The site on this bacterial putative restriction endonuclease domain-containing protein poses a mixed chemical problem. Leucines lie among charged side chains on a helix, beside a strand with exposed backbone groups, so a binder must cover greasy surface while satisfying the polar groups around it. The binder here is a nanobody, numbered sequentially along its chain. All structures and binding effects are computed from modelled interfaces, not measured.

Target: MNLTIKDVERLQQNLQEEQHDYQIELQEGHILLMGPSDIESSEIGAQLIFLLKLWVNPRKLGRIFDSSGGFIMPNSDLRAPDVSFVAAARLKRTLRDFAELVPDLVVEIKSKTDRISKLEEKVKLFLELGARVGMLINPDELTVIVYRLHGEVEVLAGEDKLTIVELFPGWEVAISELWPPVFE

Starting nanobody: QVQLQESGGGLVMTGGSLRLSCAVSGRTSGIINLAWFRQAPGKEREFVSGMLPLLDKTYSADSVKDRFTISRDKTKNTVYLQMNSLKPEDTAVYYCAALVSNTITSDFRVEDQSYWGQGTQVTVSS

Computed backbone of the complex, before any changes:
Amino acid sequence: MNLTIKDVERLQQNLQEEQHDYQIELQEGHILLMGPSDIESSEIGAQLIFLLKLWVNPRKLGRIFDSSGGFIMPNSDLRAPDVSFVAAARLKRTLRDFAELVPDLVVEIKSKTDRISKLEEKVKLFLELGARVGMLINPDELTVIVYRLHGEVEVLAGEDKLTIVELFPGWEVAISELWPPVFE
Amino acid sequence: QVQLQESGGGLVMTGGSLRLSCAVSGRTSGIINLAWFRQAPGKEREFVSGMLPLLDKTYSADSVKDRFTISRDKTKNTVYLQMNSLKPEDTAVYYCAALVSNTITSDFRVEDQSYWGQGTQVTVSS
């Protein structure tokens, strides 16, 4: 028996009444409960959002979401990528609800508890369902992997430049800018 | 660990009723389903009725759907199986089971269960 979005909404209500803070996804009819992420992956997500918004916002290219935004996929999954982008033409006004669309960019950031192969499967699934670019950020290896249509995969490390010309022509950042700083 | 203790089994005549109880104790956090299974002599263990406590949803196998009802008393941490209109083919050992996971499903598979009770015999005579 498959669980549905209505089951997720009921679960959220029940958990809120008990003051539990879970992140919830619906994956192939199963509900996945996730606790808070480690602060490293959270900090990297915030940094990427900042770097993207510096380019996207003045040019009004679209909307960027953090890990709390829920997207209803064509396969009826409910997924919340760590960072996502939706082009302006596809969502001209925001929603007080889950969005029934696949983001143009989806980003997964490996946390302490994640399995890298599961994140890769998730990113590739987003591409199959309609995303244009997927990214997997691995702080354990200090790498960024960019997945594009037609099986193109790019691995970035060190001072390599991250570009996403399909969505952000002219935008570029060194991947070294993503990693949390050490303060003295 | 989770401990499950069934009670309420016995001998009953065809058409009769019986209520099974399962006391749930120990570390109960993380339990995402509670269910009853049964195993008749020479048969595989099979799903009877189950519930998803976090969703307030219950499920029953087609063969018992109109006759058996699962319920829970949260204050006693006890799960019940009300069995009505019993038939000789309901004769089996009945097991309480719990699944501990971060993934909620409604599949209620034997191989997925984390904890089992010892079982209680139900015998339905003609």
């Amino acid at each position: 028996m498959n669980l549905t979005i209505k089951d997720v909404e009921r679960l959220q209500q029940n958990l809120q009444e008990e003051q539990h803070d879970y992140q919830i996804e619906l994956q192939e009819g199963h509900i996945l409960l996730m606790g808070p992420s480690d602060i490293e992956s959270s900090e990297i997500g915030a940094q990427l959002i900042f770097l993207l918004k510096l380019w996207v916002n003045p040019r009004k290219l679209g909307r960027i979401f953090d890990s709390s935004g829920g997207f209803i996929m064509p396969n009826s999954d409910l997924r919340a990528p760590d960072v996502s982008f939706v082009a302006a033409a596809r969502l001209k006004r925001t929603l007080r609800d889950f969005a029934e669309l696949v983001p143009d960019l989806v980003v997964e950031i490996k946390s302490k508890t994640d399995r890298i192969s599961k994140l890769e499967e998730k990113v590739k699934l987003f591409l199959e369902l309609g995303a244009r670019v997927g990214m997997l950020i691995n702080p354990d290896e200090l790498t960024v992997i960019v997945y594009r249509l037609h099986g193109e995969v790019e691995v970035l490390a060190g001072e390599d430049k991250l570009t996403i010309v399909e969505l952000f022509p002219g935008w570029e950042v060194a991947i070294s800018e993503l990693w949390p700083p050490v303060f003295e | 660990q989770v401990q499950l203790q069934e009670s309420g089994g016995g001998l009953v005549m065809t058409g009769g009723s019986l209520r099974l109880s399962c006391a749930v104790s120990g570390r109960t956090s993380g339990i995402i389903n509670l269910a009853w299974f049964r195993q008749a002599p020479g048969k595989e263990r099979e799903f009877v009725s189950g519930m998803l406590p976090l969703l307030d949803k219950t499920y029953s196998a087609d063969s018992v759907k109109d006759r058996f009802t699962i319920s829970r008393d949260k204050t006693k941490n006890t799960v019940y199986l009300q069995m009505n209109s019993l038939k000789p083919e309901d004769t089996a050992v009945y097991y309480c089971a719990a699944l501990v996971s971060n993934t909620i499903t409604s599949d209620f598979r034997v191989e997925d269960q984390s904890y089992w009770g010892q079982g209680t015999q139900v015998t339905v005579s003609s």

Initially, CDR2 lies against the target helix carrying D7, R10, L11 and N14, while CDR3 pairs with the backbone of target I31 and L33. Below, residues belong to the binder unless marked as the target's.

## Mutant 1: D56Y

D56 in CDR2 forms a salt bridge with target R10. If D56Y goes ahead, the current lead, so far the starting design, is predicted to be matched as a binder. The tyrosine gives up the bridge and rests on target N14, perhaps an even trade. The lead stays.

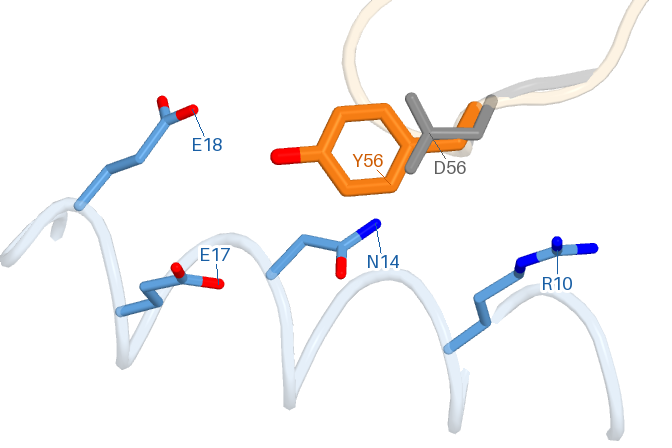
D56Y near target R10 and N14, with the old side chain gray, the new one orange and target residues blue. In every panel, a dashed line is a polar contact in that particular model; the text follows the consensus of the predictions, so the two can differ.

## Mutant 2: T105E, S106E

In CDR3, T105 lies against target H30, while S106 touches target M1 and hydrogen-bonds to its backbone. Under T105E and S106E, predicted affinity holds steady. E105 keeps the histidine contact. E106 reaches target M1, L3 and the N2 backbone, but repulsion from nearby target D7 may cancel any gain. Neither is kept.

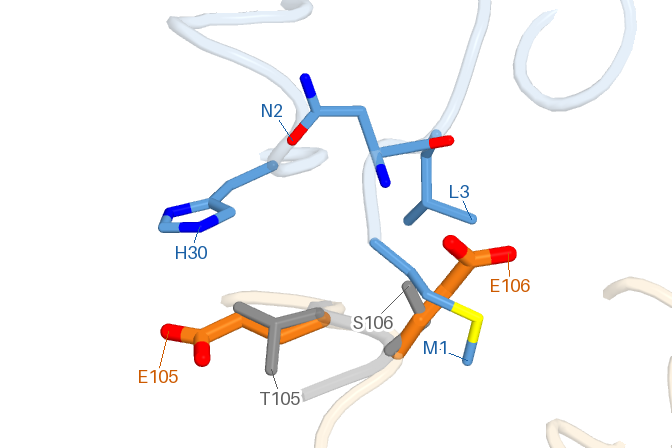
T105E and S106E beside target M1, N2, L3 and H30.

## Mutant 3: L55W, D56N, Y59W, S106N

L55 covers target L3, D7 and L11, D56 pairs with target R10, and Y59 and S106 touch target M1. With these four substitutions, predicted binding suffers badly. No reliable bound arrangement emerges, so there are no contacts to interpret. Tryptophan might crowd position 55, but the cause cannot be isolated.

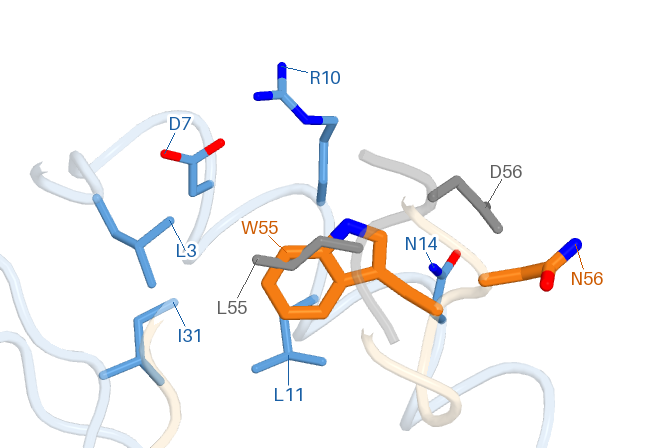
L55W and D56N near target L3, D7, R10 and L11.

## Mutant 4: G30L, L54Y

G30 in CDR1 makes no lasting contact. L54 in CDR2 sits on target L11, with a backbone hydrogen bond to target N14. After G30L and L54Y, predicted affinity is higher. L30 reaches target Y22, while Y54 keeps the old contacts, extends over target L15 and E18, and hydrogen-bonds to the latter. Both cover more surface, so either could contribute. This becomes the current lead.

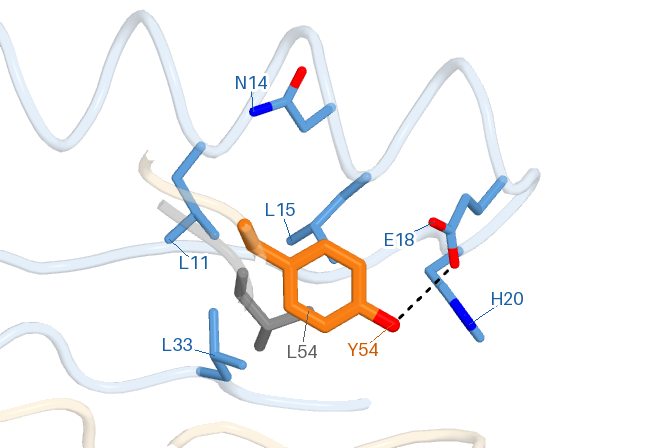
L54Y alongside target L11, N14, L15 and E18.

## Mutant 5: S106P

S106 hydrogen-bonds to the backbone of target M1. From what the model says, S106P likely has no effect on binding. Proline loses that bond but nestles against target M1 and L3, which may compensate. Serine stays.

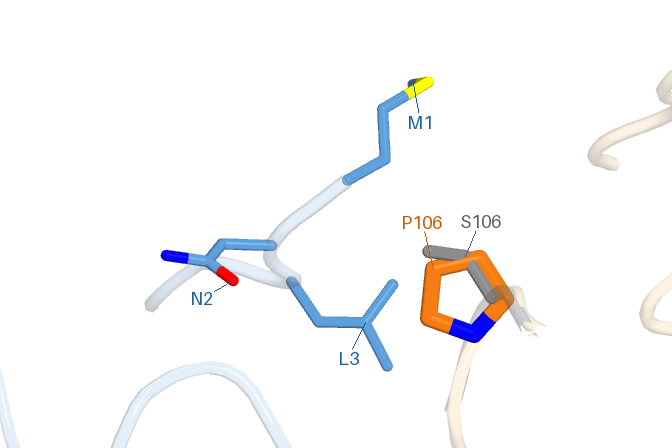
S106P beside target M1, N2 and L3.

## Mutant 6: L55Q

L55 contacts target L3, D7 and L11. According to the structural model, L55Q decreases binding. Glutamine retains only target D7, although L52 now meets target L3. A polar amide probably suits this leucine-rich patch poorly, and the lead keeps L55.

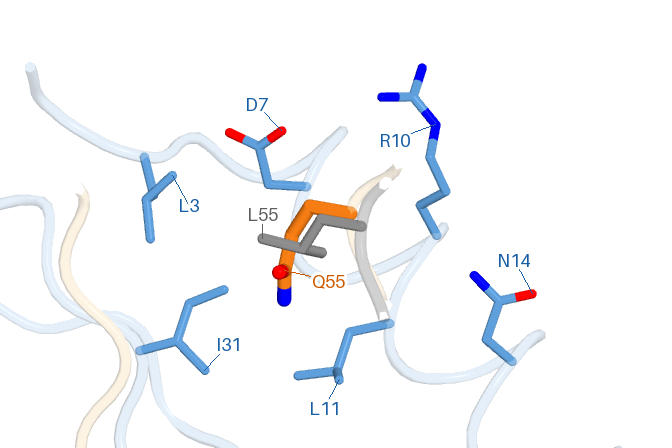
L55Q near target L3, D7 and L11.

## Mutant 7: S106T

S106 again starts with its bond to the target M1 backbone. With S106T, the mutant is expected to match the current lead. Threonine preserves the bond and adds packing against target M1 and L3, apparently worth little at this chain end. It is not adopted.

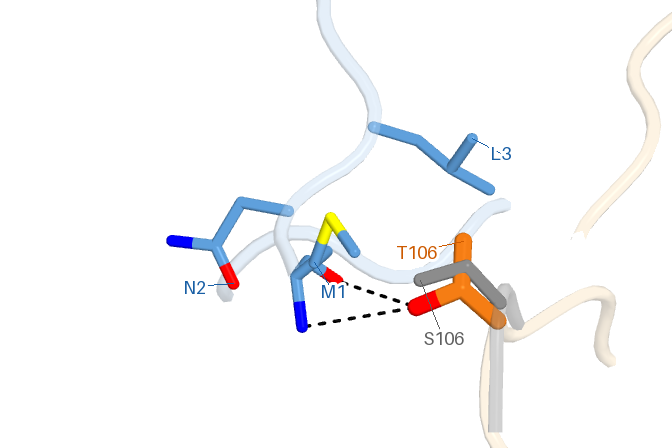
S106T beside target M1, N2 and L3.

## Mutant 8: Y54R, Y59K

Y54 spans target L11, L15 and E18, and Y59 rests on target M1. Under Y54R and Y59K, predicted affinity goes down. R54 forms a salt bridge with target E18 and L55 gains target I31, but K59 only grazes target M1 and L30 leaves target Y22. The lost packing may outweigh the bridge, though either substitution could be responsible.

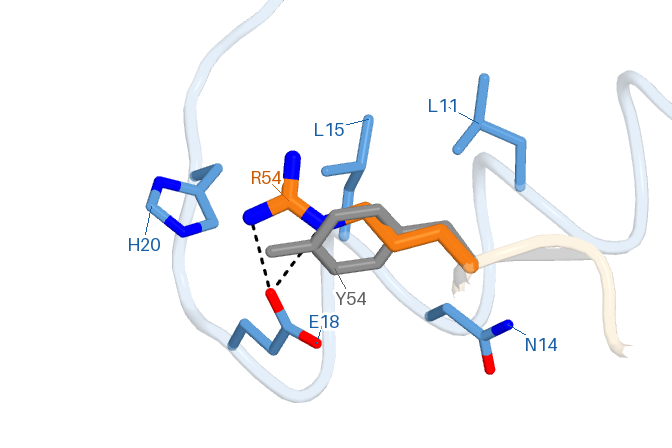
Y54R against target L11, L15 and E18.

## Mutant 9: I32Y, L52F, Y54F, D107L

I32, L52 and D107 merely brush target L33, L3 and M1, respectively, while Y54 hydrogen-bonds to target E18. With all four substituted, modelled binding suffers greatly. Y32, F52 and L107 find no stable partner. F54 still covers the helix but lacks the hydroxyl for target E18. L30 also loses target Y22, and I104 loses target L11, suggesting a wider disturbance that no single substitution can be blamed for.

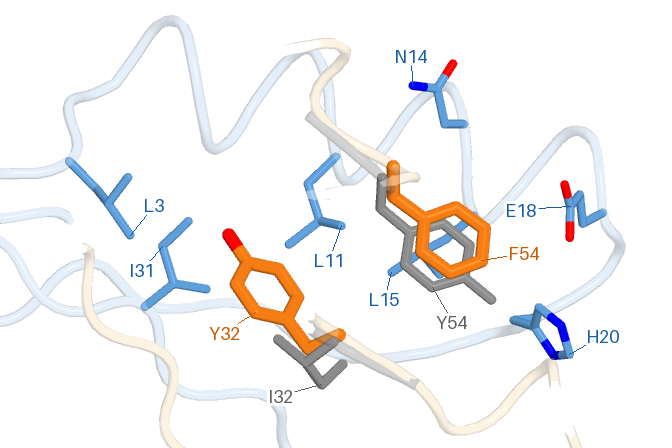
Y54F and I32Y, with target L11, N14, L15 and E18.

## Mutant 10: Y54L, D56E, T103M, S106T

Y54 reaches target L15 and E18, D56 pairs with target R10, T103 skims the target strand, and S106 bonds to target M1. After these substitutions, predicted affinity is about the same. L54 gives up target L15 and E18, while E56 keeps the salt bridge. M103 lies on target H30 and L32, T106 adds target L3, and L30 and N102 gain contacts with target L33. These gains may offset the smaller residue at 54. The lead is unchanged.

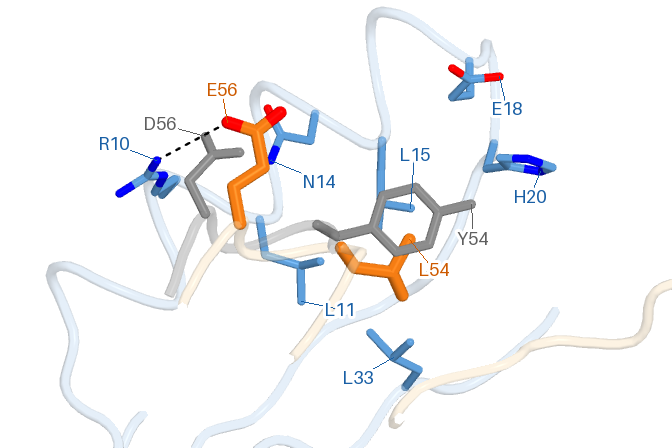
Y54L and D56E near target R10, L11, L15 and E18.

## Mutant 11: L30Y, Y54W

L30 leans on target Y22, and Y54 hydrogen-bonds to target E18. From what the model says, L30Y with Y54W likely diminishes binding. Y30 hardly reaches target Y22, and W54 covers the helix without the bond to target E18. Either loss could explain why these larger side chains fall short.

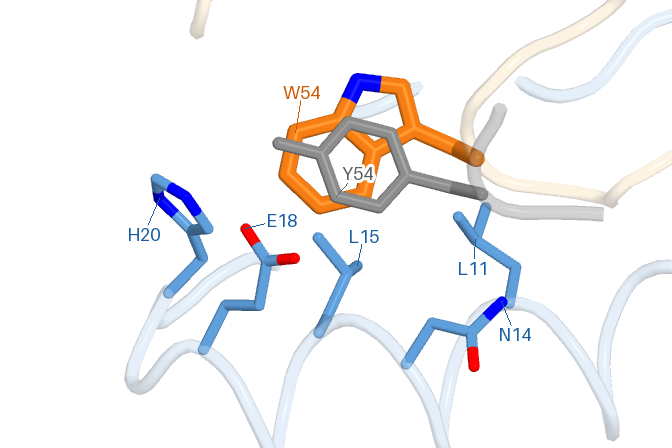
Y54W against target L11, L15 and E18.

## Mutant 12: L55V

L55 touches target L3, D7 and L11. According to the structural model, L55V increases binding. Valine retains target D7, and L52 meets target L3. Glutamine gave the same pattern with the opposite outcome, so contacts do not explain the gain. A compact nonpolar side chain may simply fit better. V55 enters the current lead.

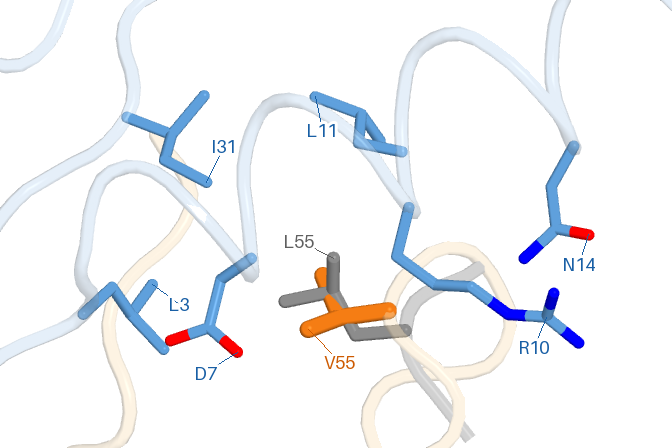
L55V near target L3, D7 and L11.

## Mutant 13: D56E, N102L, D107E, S114N

D56 engages target R10 and N14, and N102 pairs backbone to backbone with target L33. D107 and S114 have no consistent partner. If these substitutions go ahead, the current lead is predicted to be outperformed. E56 preserves the aspartate's contacts, E107 and N114 stay unengaged, and I104 loses target L11. L102 keeps the backbone bond and adds packing on target Y22 and L33. That hydrophobic contact is a plausible source of the gain, though untested alone. All four carry forward.

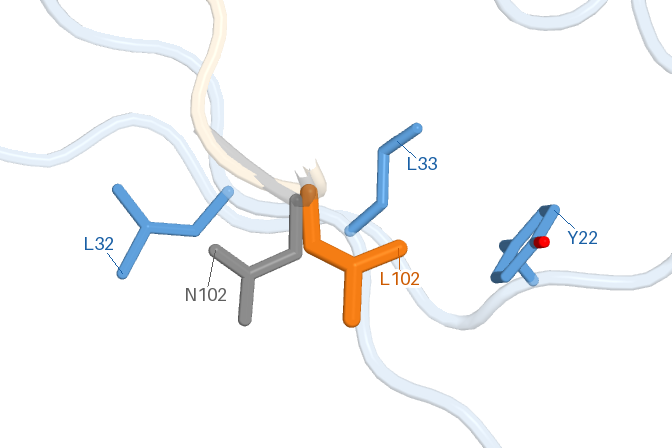
N102L beside target Y22, L32 and L33.

## Mutant 14: L52V, E56N, T103Y, T105N

L52 contacts target L3, E56 bonds to target R10 and N14, T103 skims the target strand, and T105 lies on target H30. Under these substitutions, predicted affinity drops sharply. V52 loses its contact, and N56 touches target R10 without either bond. Y103 hydrogen-bonds to target H30, which N105 also touches. Elsewhere, contacts shift both ways, with L30 leaving target H20 and V55 leaving target L11. The CDR2 losses may add up, although mutant 1 tolerated losing the salt bridge.

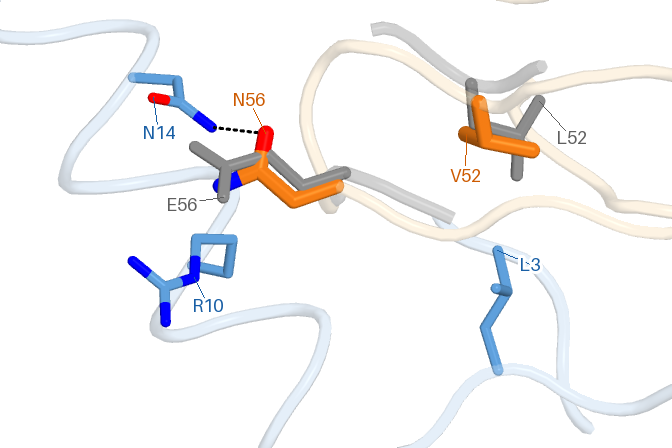
E56N and L52V near target L3, R10 and N14.

## Mutant 15: Y54R

Y54 now covers target L11, N14, L15 and E18, hydrogen-bonding to the last. With Y54R alone, predicted binding suffers. Arginine touches the same residues and forms a salt bridge with target E18, but the backbone bond to target L11 disappears. L30 leaves target H20, and I104 replaces V55 on target L11. A flexible chain may seat on this helix less well than the ring.

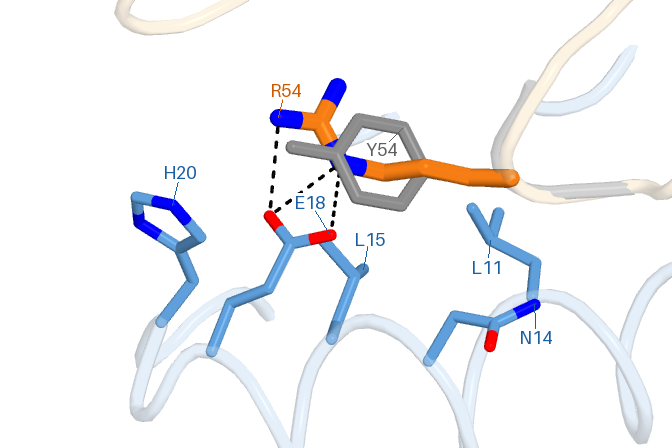
Y54R against target L11, N14, L15 and E18.

## Mutant 16: Y54Q

Y54 starts from the same broad helix contact. After Y54Q, predicted affinity is much lower. Glutamine keeps only packing on target L11 and the backbone bond to target N14. New contacts from I104 to target L11 and T105 to target H30 evidently do not compensate. Leucine had similar reach in mutant 10, but it is nonpolar and came with other substitutions.

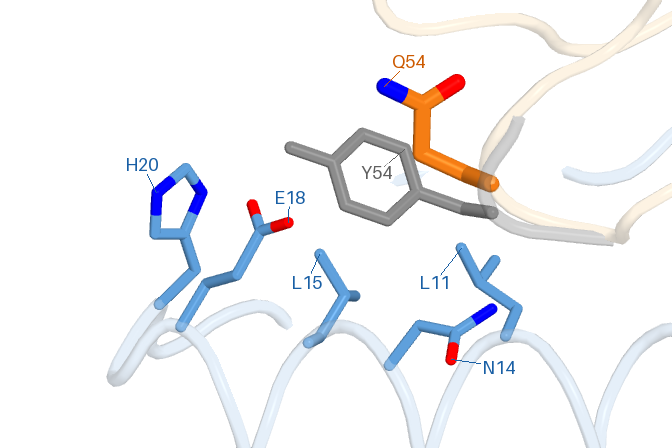
Y54Q near target L11, N14, L15 and E18.

## What the target asks of a binder

The best design is mutant 13, carrying G30L, L54Y, L55V, D56E, N102L, D107E and S114N. It has a confidently modelled interface and is predicted to bind far better than the start.

Final nanobody: QVQLQESGGGLVMTGGSLRLSCAVSGRTSLIINLAWFRQAPGKEREFVSGMLPYVEKTYSADSVKDRFTISRDKTKNTVYLQMNSLKPEDTAVYYCAALVSLTITSEFRVEDQNYWGQGTQVTVSS

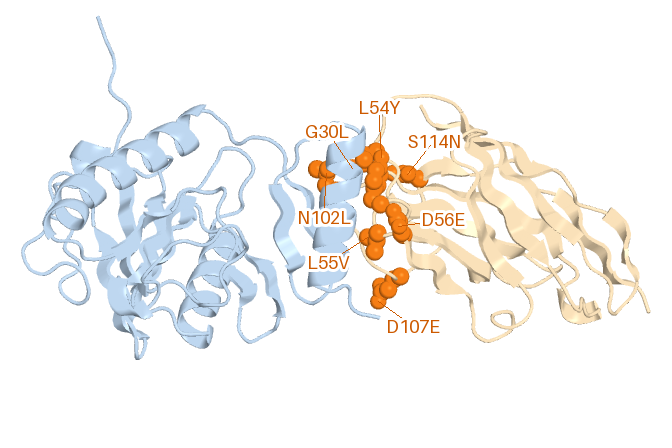
The final complex, with the target pale blue, the binder pale orange and side chains that differ from the start as orange spheres.

On the target helix, the predictions favor tyrosine at 54, whose ring covers target L11 and L15 while its hydroxyl can reach target E18. Beside it, they favor compact, nonpolar valine at 55. E56 and K57 complement the charges of target R10 and D7, although the acid at 56 proved replaceable and K57 was never varied.

Along the target strand, the favored design pairs the backbones of 102 and 104 with target L33 and I31. Hydrophobic side chains add packing: I104 on the strand, L30 and L102 around target Y22, and L52 on target L3. Position 106 tolerates several side chains.

The predictions argue against arginine or glutamine at 54 and glutamine at 55. Extra bulk at 30, 32, 52 or 55 is also suspect, though it was tried only in combinations.